The target is a Roadblock/LC7 family protein from Nitrososphaeria.

Target sequence: MNDNFYQQRLDEIFQENDIRFAGFIDSKGSLIRGKFREDIVPFETNDEQQKIFRELAYRVATRKNFDYSMGPVKYSASRREKLVMMSFPLKKNILLITTEPNVNIDRLAYKILQILEK

Starting minibinder sequence: DDPAKELASLMSEAENDIAIQAFLEAEEKGESADEILKKLAKVFVKAAGGDKEKAAKMQKAFVKVLDEIWGDEDEVIKEMAKDPGKADEYVAEV

Here is the predicted structure of the unmutated complex.
């Protein structure tokens, strides 16, 4: 059930053309399930990816401080020259997505939020 | 008693990002708990504008957050968390 839950949503996410990576990451920064699109050569090494995941887990944990007044974070995005990184905090884990640099971030984020809410 | 809330009262998100990035870099290089604590002391003294008492509070809160997230599985973090008084010691040495 849990693996099917993640895989079904990843399959839907990868229907979007500009996705480079999509993965569900636990609260400790470990990858639960995720992949790069098959034609992608990652910019980061495996060690760099682990640092990205751990840094993300730390940031999600520390950003909850204002949930009481502003509500929970729906998504965060960083636009870099070569890619966009988008994170979606969930109840116990995090969806990380990376995309090609020229996407409409908000439009994609709302599509992803709809997939996550199923 | 919530170390993430204490950190937010002491430092900005940008300063906090510098701290977590410094920790992750040092851990990847295989640095010891004491080496990491000494590096973090320099980061926190700078973030505190030279206020060593504030810097020690920042470092203690930061290590508590790391311990809450990874203390059950990360031996370097376990070692860093053993003696909170090292924050006062290493900050004083900056």
């Amino acid at each position: 059930m849990n693996d099917n839950f993640y895989q079904q949503r990843l399959d839907e996410i990868f229907q979007e053309n500009d996705i480079r990576f999509a993965g569900f990451i636990d609260s400790k920064g470990s990858l639960i399930r995720g992949k790069f699109r098959e034609d992608i050569v990652p910019f980061e090494t495996n060690d760099e990816q682990q640092k990205i995941f751990r840094e993300l887990a730390y940031r999600v944990a520390t950003r909850k401080n204002f949930d009481y007044s502003m509500g929970p974070v729906k998504y965060s995005a960083s636009r870099r020259e070569k890619l966009v990184m988008m994170s979606f905090p969930l109840k116990k884990n995090i969806l990380l997505i990376t995309t090609e640099p020229n996407v409409n971030i908000d439009r994609l984020a709302y599509k992803i939020l709809q997939i996550l809410e199923k | 008693d919530d170390p993430a809330k204490e950190l937010a009262s002491l430092m900005s998100e940008a300063e906090n990002d510098i701290a977590i990035q410094a920790f992750l870099e040092a851990e990847e290089k295989g640095e010891s708990a004491d080496e990491i604590l000494k590096k973090l002391a320099k980061v926190f003294v700078k973030a505190a504008g030279g206020d060593k008492e504030k810097a020690a509070k920042m470092q203690k809160a930061f290590v508590k957050v790391l311990d809450e997230i990874w203390g059950d599985e990360d031996e370097v973090i376990k070692e860093m968390a053993k003696d909170p008084g090292k924050a006062d010691e290493y900050v004083a040495e900056v």

All structures and outcomes described here were predicted by computation, and none was measured in the laboratory.

The first variant had isoleucine in place of Asp72, in the binder's loop after helix 4. It ranked far worse than the starting design, which remained the template, the best design so far. The aspartate had formed a salt bridge with the target's Lys28, and without it the complex could not be modelled with confidence. A hydrocarbon side chain offers nothing to a lysine's charge, which probably accounted for the loss.

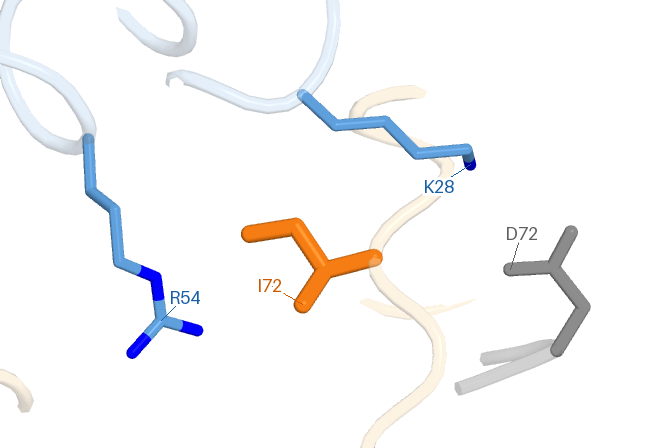
Isoleucine in place of Asp72 near Lys28 and Arg54, with the old side chain in gray, the new one in orange and the target's residues in blue. Throughout, dashed lines are the polar contacts of just the one model drawn; the text counts only contacts that most of the models share.

Two mutations came next: isoleucine in place of Val65 in helix 4, and glutamine in place of Glu73 in the following loop. This variant ranked better and became the template. Valine had rested against the target's Tyr58, and isoleucine, one carbon larger, kept that contact while also reaching Thr62. Residue 73 only grazed the target's Lys28 in either form. Fuller packing at position 65 was the more visible explanation, although the two mutations were not tested apart.

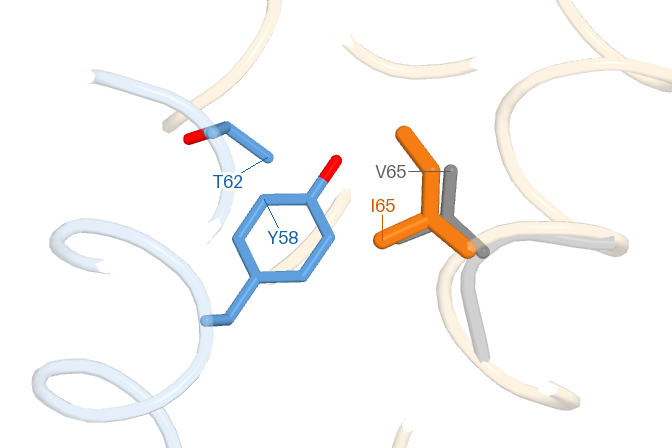
Isoleucine in place of Val65, with the target's Tyr58 and Thr62.

With glutamine in place of Trp70 in helix 4, the design ranked far worse. The tryptophan had lain against the target's Lys28 and Arg54 and hydrogen-bonded to the backbone of Lys28. Glutamine can also donate a hydrogen bond, but it lacks the broad aromatic face that suits long, positively charged side chains. That surface was probably missed, as no reliable binding arrangement was predicted.

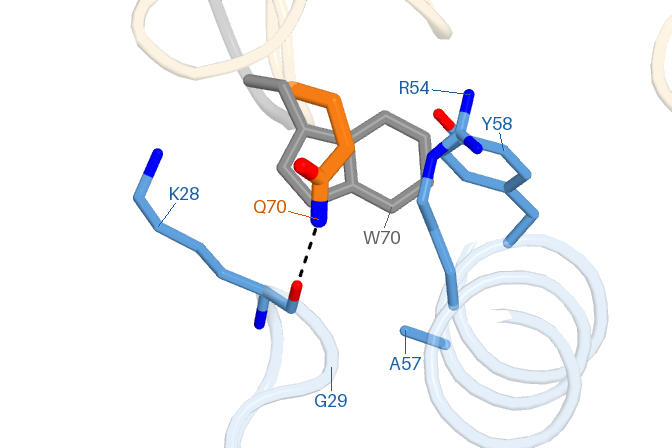
Glutamine in place of Trp70, with target residues including Lys28, Arg54 and Tyr58.

Glutamate in place of Leu66, also in helix 4, ranked far worse than the template. The leucine had been part of a hydrophobic group around the target's Tyr58, along with the binder's Phe62, Ile65 and Ile69. The variant's position on the target was uncertain, but a carboxylate would be costly to shield from water in such surroundings.

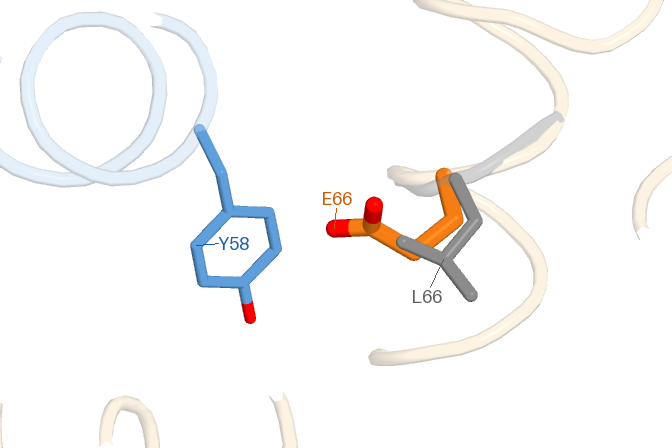
Glutamate in place of Leu66, beside the target's Tyr58.

In helix 2, arginine in place of Leu24 gave a variant that ranked far worse. Leucine had nestled among the target's Lys51, Arg54 and Glu55, whose side chains offer nonpolar stems despite their charged tips. The prediction settled on no dependable complex for the arginine. Although it might have paired with Glu55, it presumably brought too much length and positive charge next to the lysine and arginine already there.

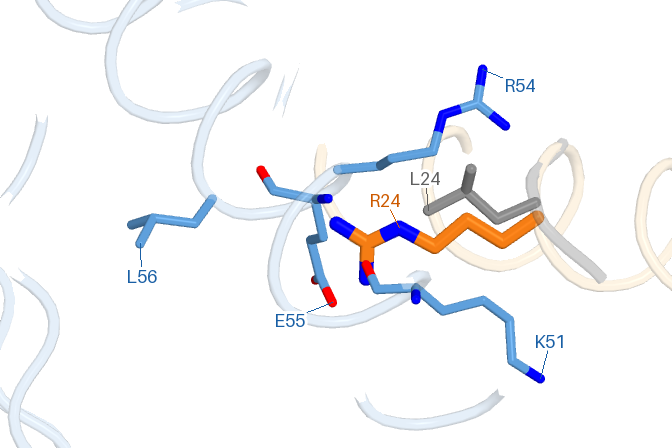
Arginine in place of Leu24, with target residues including Lys51, Arg54 and Glu55.

The next variant combined valine in place of Asn16 in helix 2 with leucine in place of Ile65 in helix 4. It ranked far worse. Asn16 had lain against the target's Tyr58 and hydrogen-bonded to it, which a valine side chain cannot do, while leucine moved the branch point of a residue fitted against Tyr58 and Thr62. Either change could have mattered, and no trustworthy model of the complex emerged to separate them.

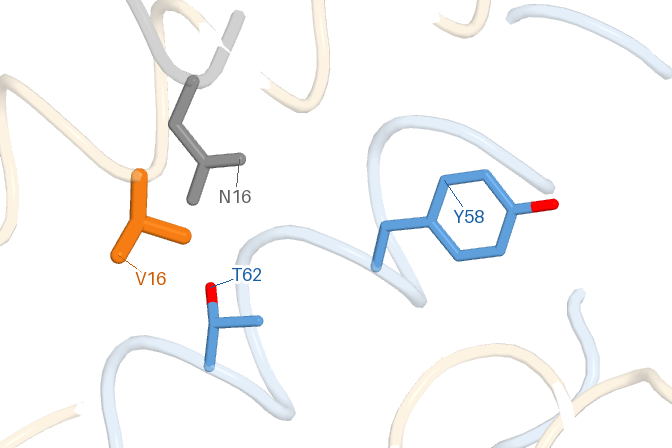
Valine in place of Asn16, with the target's Tyr58 and Thr62.

Tyrosine in place of the loop residue Asp72 ranked far worse. An aromatic ring can lie favorably against a lysine, but it cannot reproduce the salt bridge to the target's Lys28, and the binder could not be placed reliably. Taken with the isoleucine result, this suggested a need for the negative charge, or perhaps for a small polar residue that let the loop keep its shape.

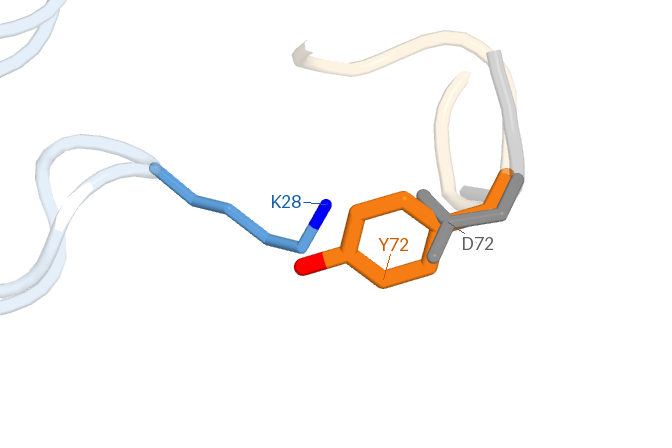
Tyrosine in place of Asp72, beside the target's Lys28.

Proline in place of Leu24 in helix 2, together with leucine in place of Ile65 in helix 4, ranked far worse. The template's contacts at stake were those of Leu24 with the target's Lys51, Arg54 and Glu55, and of Ile65 with Tyr58 and Thr62. No convincing complex was predicted. Proline lacks the backbone amide hydrogen that a helix needs and could have done the damage alone, so the effect of leucine at position 65 remained unresolved.

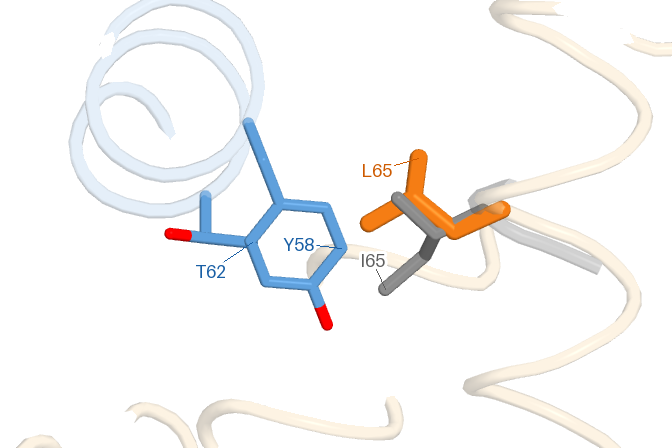
Leucine in place of Ile65, with the target's Tyr58 and Thr62.

When arginine was put in place of Leu66 in helix 4, the variant ranked far worse. The arginine gave up leucine's contact with the target's Tyr58 and formed a salt bridge with Glu55 instead. The binder settled in a different position, and its Asn16 also lost hold of Tyr58. With both charges faring badly here, position 66 appeared to need a nonpolar side chain, and a new salt bridge did not make up for losing one.

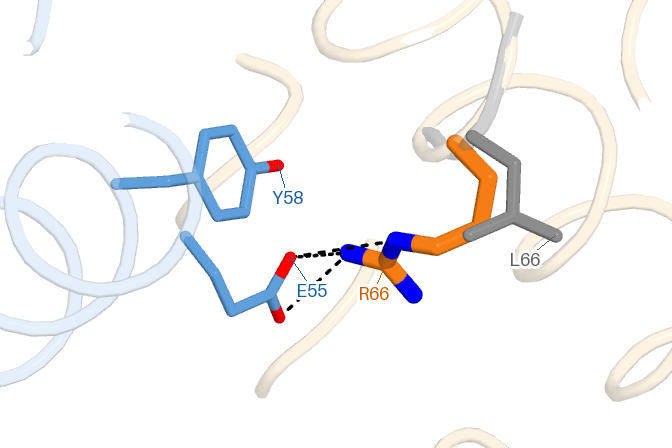
Arginine in place of Leu66, with the target's Glu55 and Tyr58.

Aspartate in place of Glu13, in helix 2, ranked better and was carried forward in the template. Glutamate had already made a salt bridge with the target's Arg63. The shorter aspartate kept it, lay against the arginine and added a hydrogen bond from its own backbone, while the binder's Asp17 gained a salt bridge to Arg63 too. Shortening the side chain seemed to draw the arginine closer to this helix without sacrificing the charge.

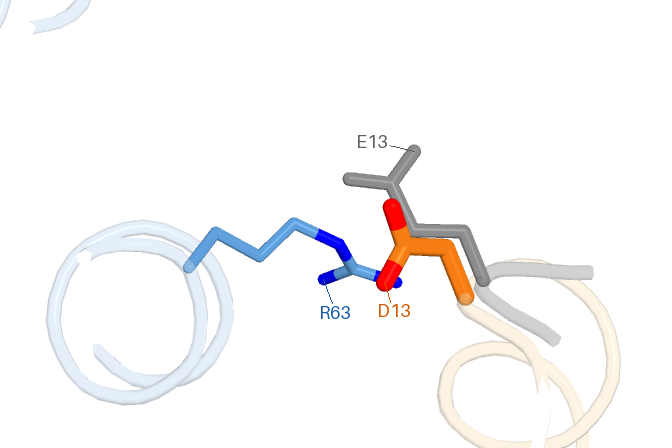
Aspartate in place of Glu13, beside the target's Arg63.

A variant with phenylalanine in place of Trp70 in helix 4 ranked worse. The new ring still lay against the target's Lys28 and Arg54 and also touched Tyr58, but it had no ring nitrogen to hydrogen-bond to the Lys28 backbone. The binder's Ile20 and Gln21 also lost their packing against Glu55. The setback was milder than with glutamine, suggesting that an aromatic face did part of the job and that tryptophan's size and hydrogen bond did the rest.

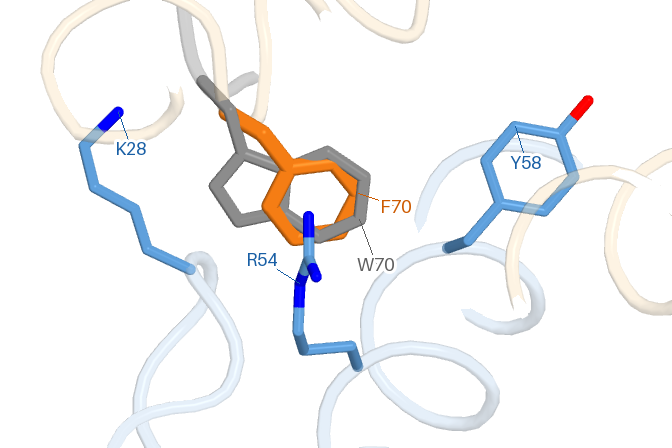
Phenylalanine in place of Trp70, with the target's Lys28, Arg54 and Tyr58.

Leucine in place of Ile20, in helix 2, ranked far worse. Both residues touched the target's Glu55 and Tyr58, so the local contacts did not explain the drop. Farther away, the binder's Ile69 gained contact with Ala61, but Asp13 lost its salt bridge, hydrogen bond and packing with Arg63. The different branching may have changed how the helix sat on the target, even though the two side chains are equal in size.

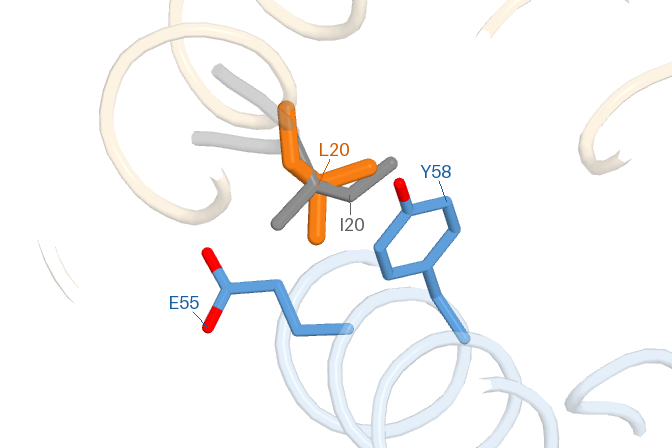
Leucine in place of Ile20, with the target's Glu55 and Tyr58.

The opposite exchange in helix 1, isoleucine in place of Leu7, ranked worse. Leucine had only brushed the target's Tyr58, and isoleucine made no lasting contact with the target. So small a loss hardly explained the result. Isoleucine's branch next to the backbone may have suited the helix or the binder's own core less well.

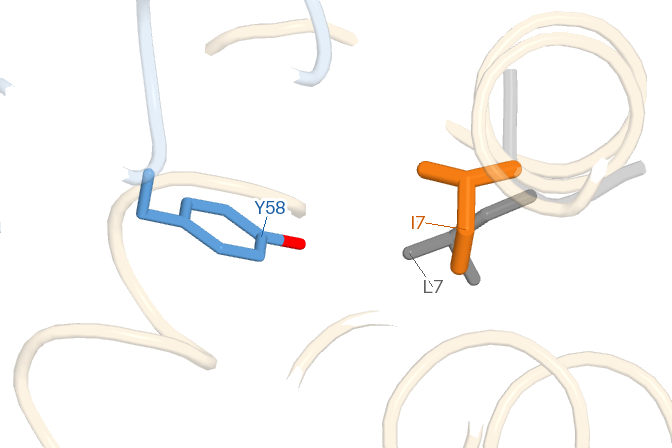
Isoleucine in place of Leu7, near the target's Tyr58.

With tyrosine in place of Phe62 in helix 4, the variant ranked far worse. The ring stayed against the target's Tyr58, but the binder's Asp13 lost its backbone hydrogen bond to Arg63, and Gln21 no longer rested against Glu55. The only chemical addition was a hydroxyl, which probably found neither room nor a polar partner in this hydrophobic group and so disturbed neighboring helix 2.

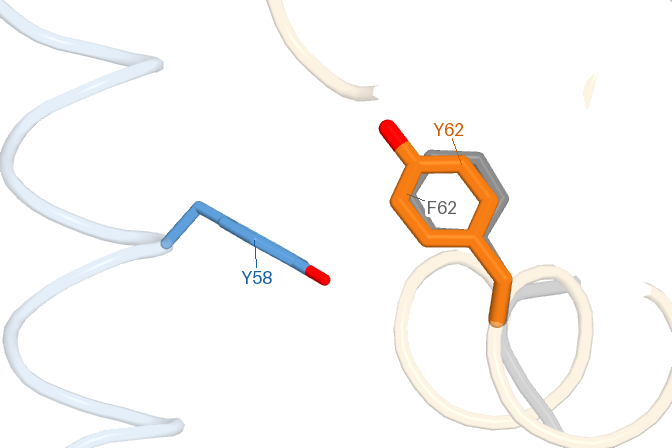
Tyrosine in place of Phe62, beside the target's Tyr58.

Four mutations were then made along helix 2: histidine in place of Asn16, alanine in place of Leu24, tyrosine in place of Glu27 and aspartate in place of Glu28. The variant ranked far worse. Histidine preserved the hydrogen bond and packing with the target's Tyr58. However, Ala24 and Tyr27 made no stable target contact, giving up the leucine's packing and the glutamate's salt bridge to Arg54, while Asp28 switched its salt bridge from Lys51 to Arg54. New contacts to Asn65 from the binder's Asp2 and Ala4 apparently did not compensate, though no single mutation could be blamed.

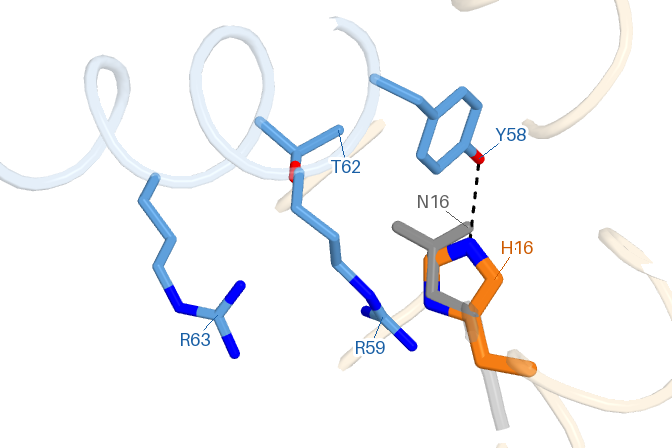
Histidine in place of Asn16, with the target's Tyr58, Arg59, Thr62 and Arg63.

Another variant carried glutamine in place of Asn16 and lysine in place of Glu28 in helix 2, glutamate in place of Gln73 in the loop, and lysine in place of Glu93 in helix 6. It ranked about the same, and the template was kept. Gln16 retained the hydrogen bond to the target's Tyr58 but not the packing, Glu73 settled against the target's Lys28, and residue 93 stayed clear of the interface. The lysine at binder position 28 lay against the target's Asp47 and Lys51, exchanging a salt bridge with Lys51 for likely repulsion but removing a negative charge near Asp47. Gains and losses may have cancelled.

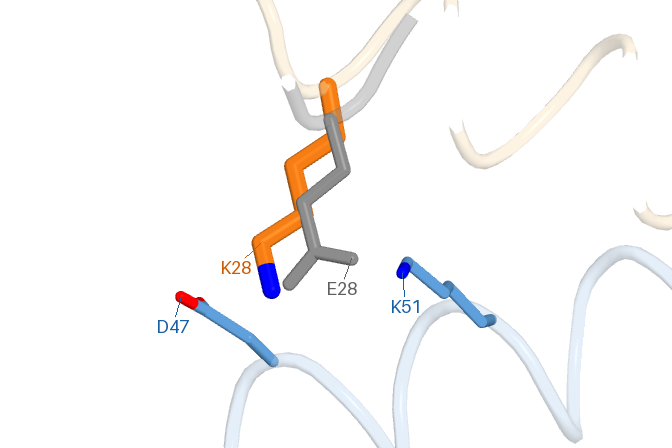
Lysine in place of Glu28, with the target's Asp47 and Lys51.

Helix 2 next received glutamate in place of Asp13, alanine in place of Asn16, leucine in place of Ile20 and phenylalanine in place of Leu24. This combination ranked far worse. The binder moved across the target: Glu13 touched Arg63, Phe66 and Met70 without a salt bridge, and Ala16 met Phe66, having lost the hydrogen bond to Tyr58. Leu20 now lay against Tyr58 and Arg59, and Phe24 against Glu55 and Tyr58, away from Lys51 and Arg54. Leucine at position 20 had already been harmful alone, but the other mutations could have contributed.

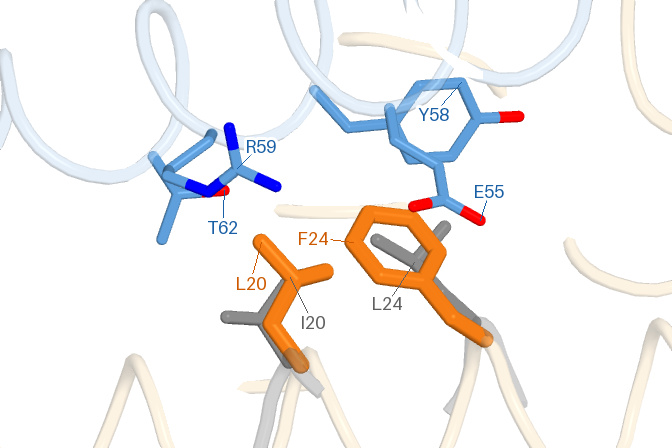
Phenylalanine in place of Leu24 and leucine in place of Ile20, with the target's Glu55, Tyr58, Arg59 and Thr62.

The following variant had glutamate in place of Asp13 and glutamine in place of Asn16 in helix 2, glutamate in place of Gln73 in the loop, and phenylalanine in place of Tyr90 in helix 6. It ranked better and became the template. Glu13 kept only the salt bridge to the target's Arg63, which the binder's Asp17 no longer shared, and Gln16 kept only the hydrogen bond to Tyr58. Glu73 made firmer contact with the target's Lys28, where a negative charge should be welcome. Phe90 lay outside the interface and might have acted through the binder's fold. The contacts gave no clear reason for the gain, which belonged to the set as a whole.

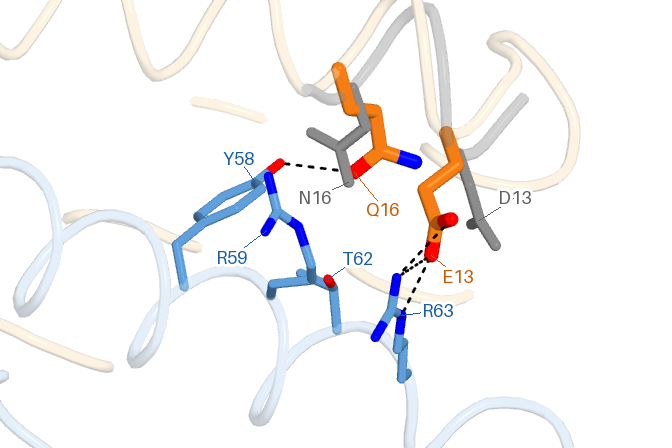
Glutamine in place of Asn16 and glutamate in place of Asp13, with the target's Tyr58, Arg59, Thr62 and Arg63.

Tyrosine in place of Asp17 and aspartate in place of Glu25 in helix 2 were combined with valine in place of Ile65 in helix 4 and lysine in place of Glu73 in the loop. The result ranked far worse. Tyr17 rested on the target's Glu55 but gave up the salt bridge to Arg59, and the binder's Ile20 and Gln21 lost their contacts with Glu55. Asp25 still paired with Lys51. Val65 no longer reached Thr62, and Lys73 put a positive charge against the target's Lys28. Several of these changes plausibly hurt, but their shares could not be separated.

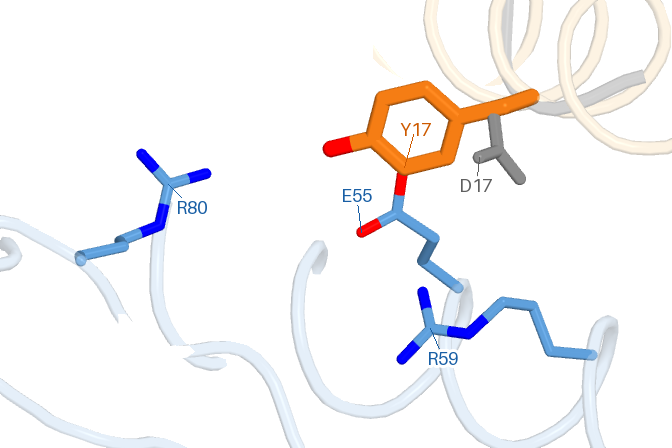
Tyrosine in place of Asp17, with the target's Glu55, Arg59 and Arg80.

The best design overall was therefore the template that carried Phe90. It ranked far better than the starting design and had a confidently predicted interface. Because positions 13 and 73 had returned to glutamate, it differed from the start only by glutamine in place of Asn16, isoleucine in place of Val65 and phenylalanine in place of Tyr90.

Final sequence: DDPAKELASLMSEAEQDIAIQAFLEAEEKGESADEILKKLAKVFVKAAGGDKEKAAKMQKAFVKILDEIWGDEDEVIKEMAKDPGKADEFVAEV

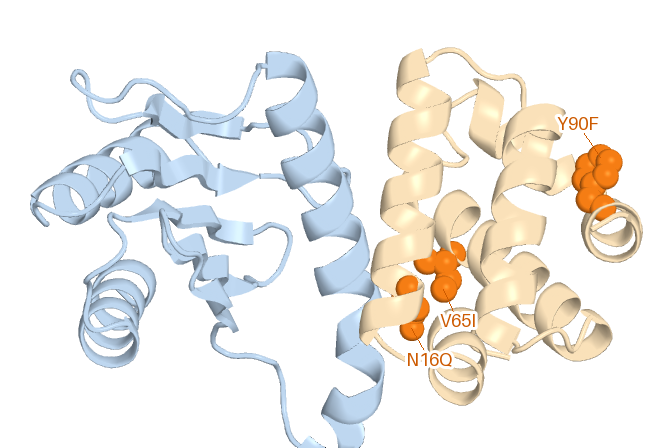
The final complex, with the target in pale blue, the binder in pale orange and the side chains that differ from the start as orange spheres.

The predictions favored a binder that surrounded the target's Tyr58 with well-fitted nonpolar side chains: Ile20 from helix 2, and Phe62, Ile65, Leu66 and Ile69 from helix 4. The best designs also kept an amide at position 16 to hydrogen-bond with that tyrosine. Beside this group, Leu24 lay among the target's Lys51, Arg54 and Glu55, and Trp70 supplied both an aromatic face for Lys28 and Arg54 and a hydrogen bond to the Lys28 backbone.

Around that center, the predictions favored acidic binder residues facing the target's positive charges, most clearly Asp72 opposite Lys28. Glutamate or aspartate at position 13 met Arg63, Asp17 met Arg59, Glu25 and Glu28 met Lys51, and Glu27 and Asp74 met Arg54, although most of these pairs were never tested singly. The changes to avoid were a charge at position 66, arginine at 24, a bulky uncharged residue at 72 and a smaller side chain at 70. Even leucine at 20, tyrosine at 62 and isoleucine at 7 ranked worse, so near Tyr58 the predictions rewarded exact shape as well as hydrophobic character.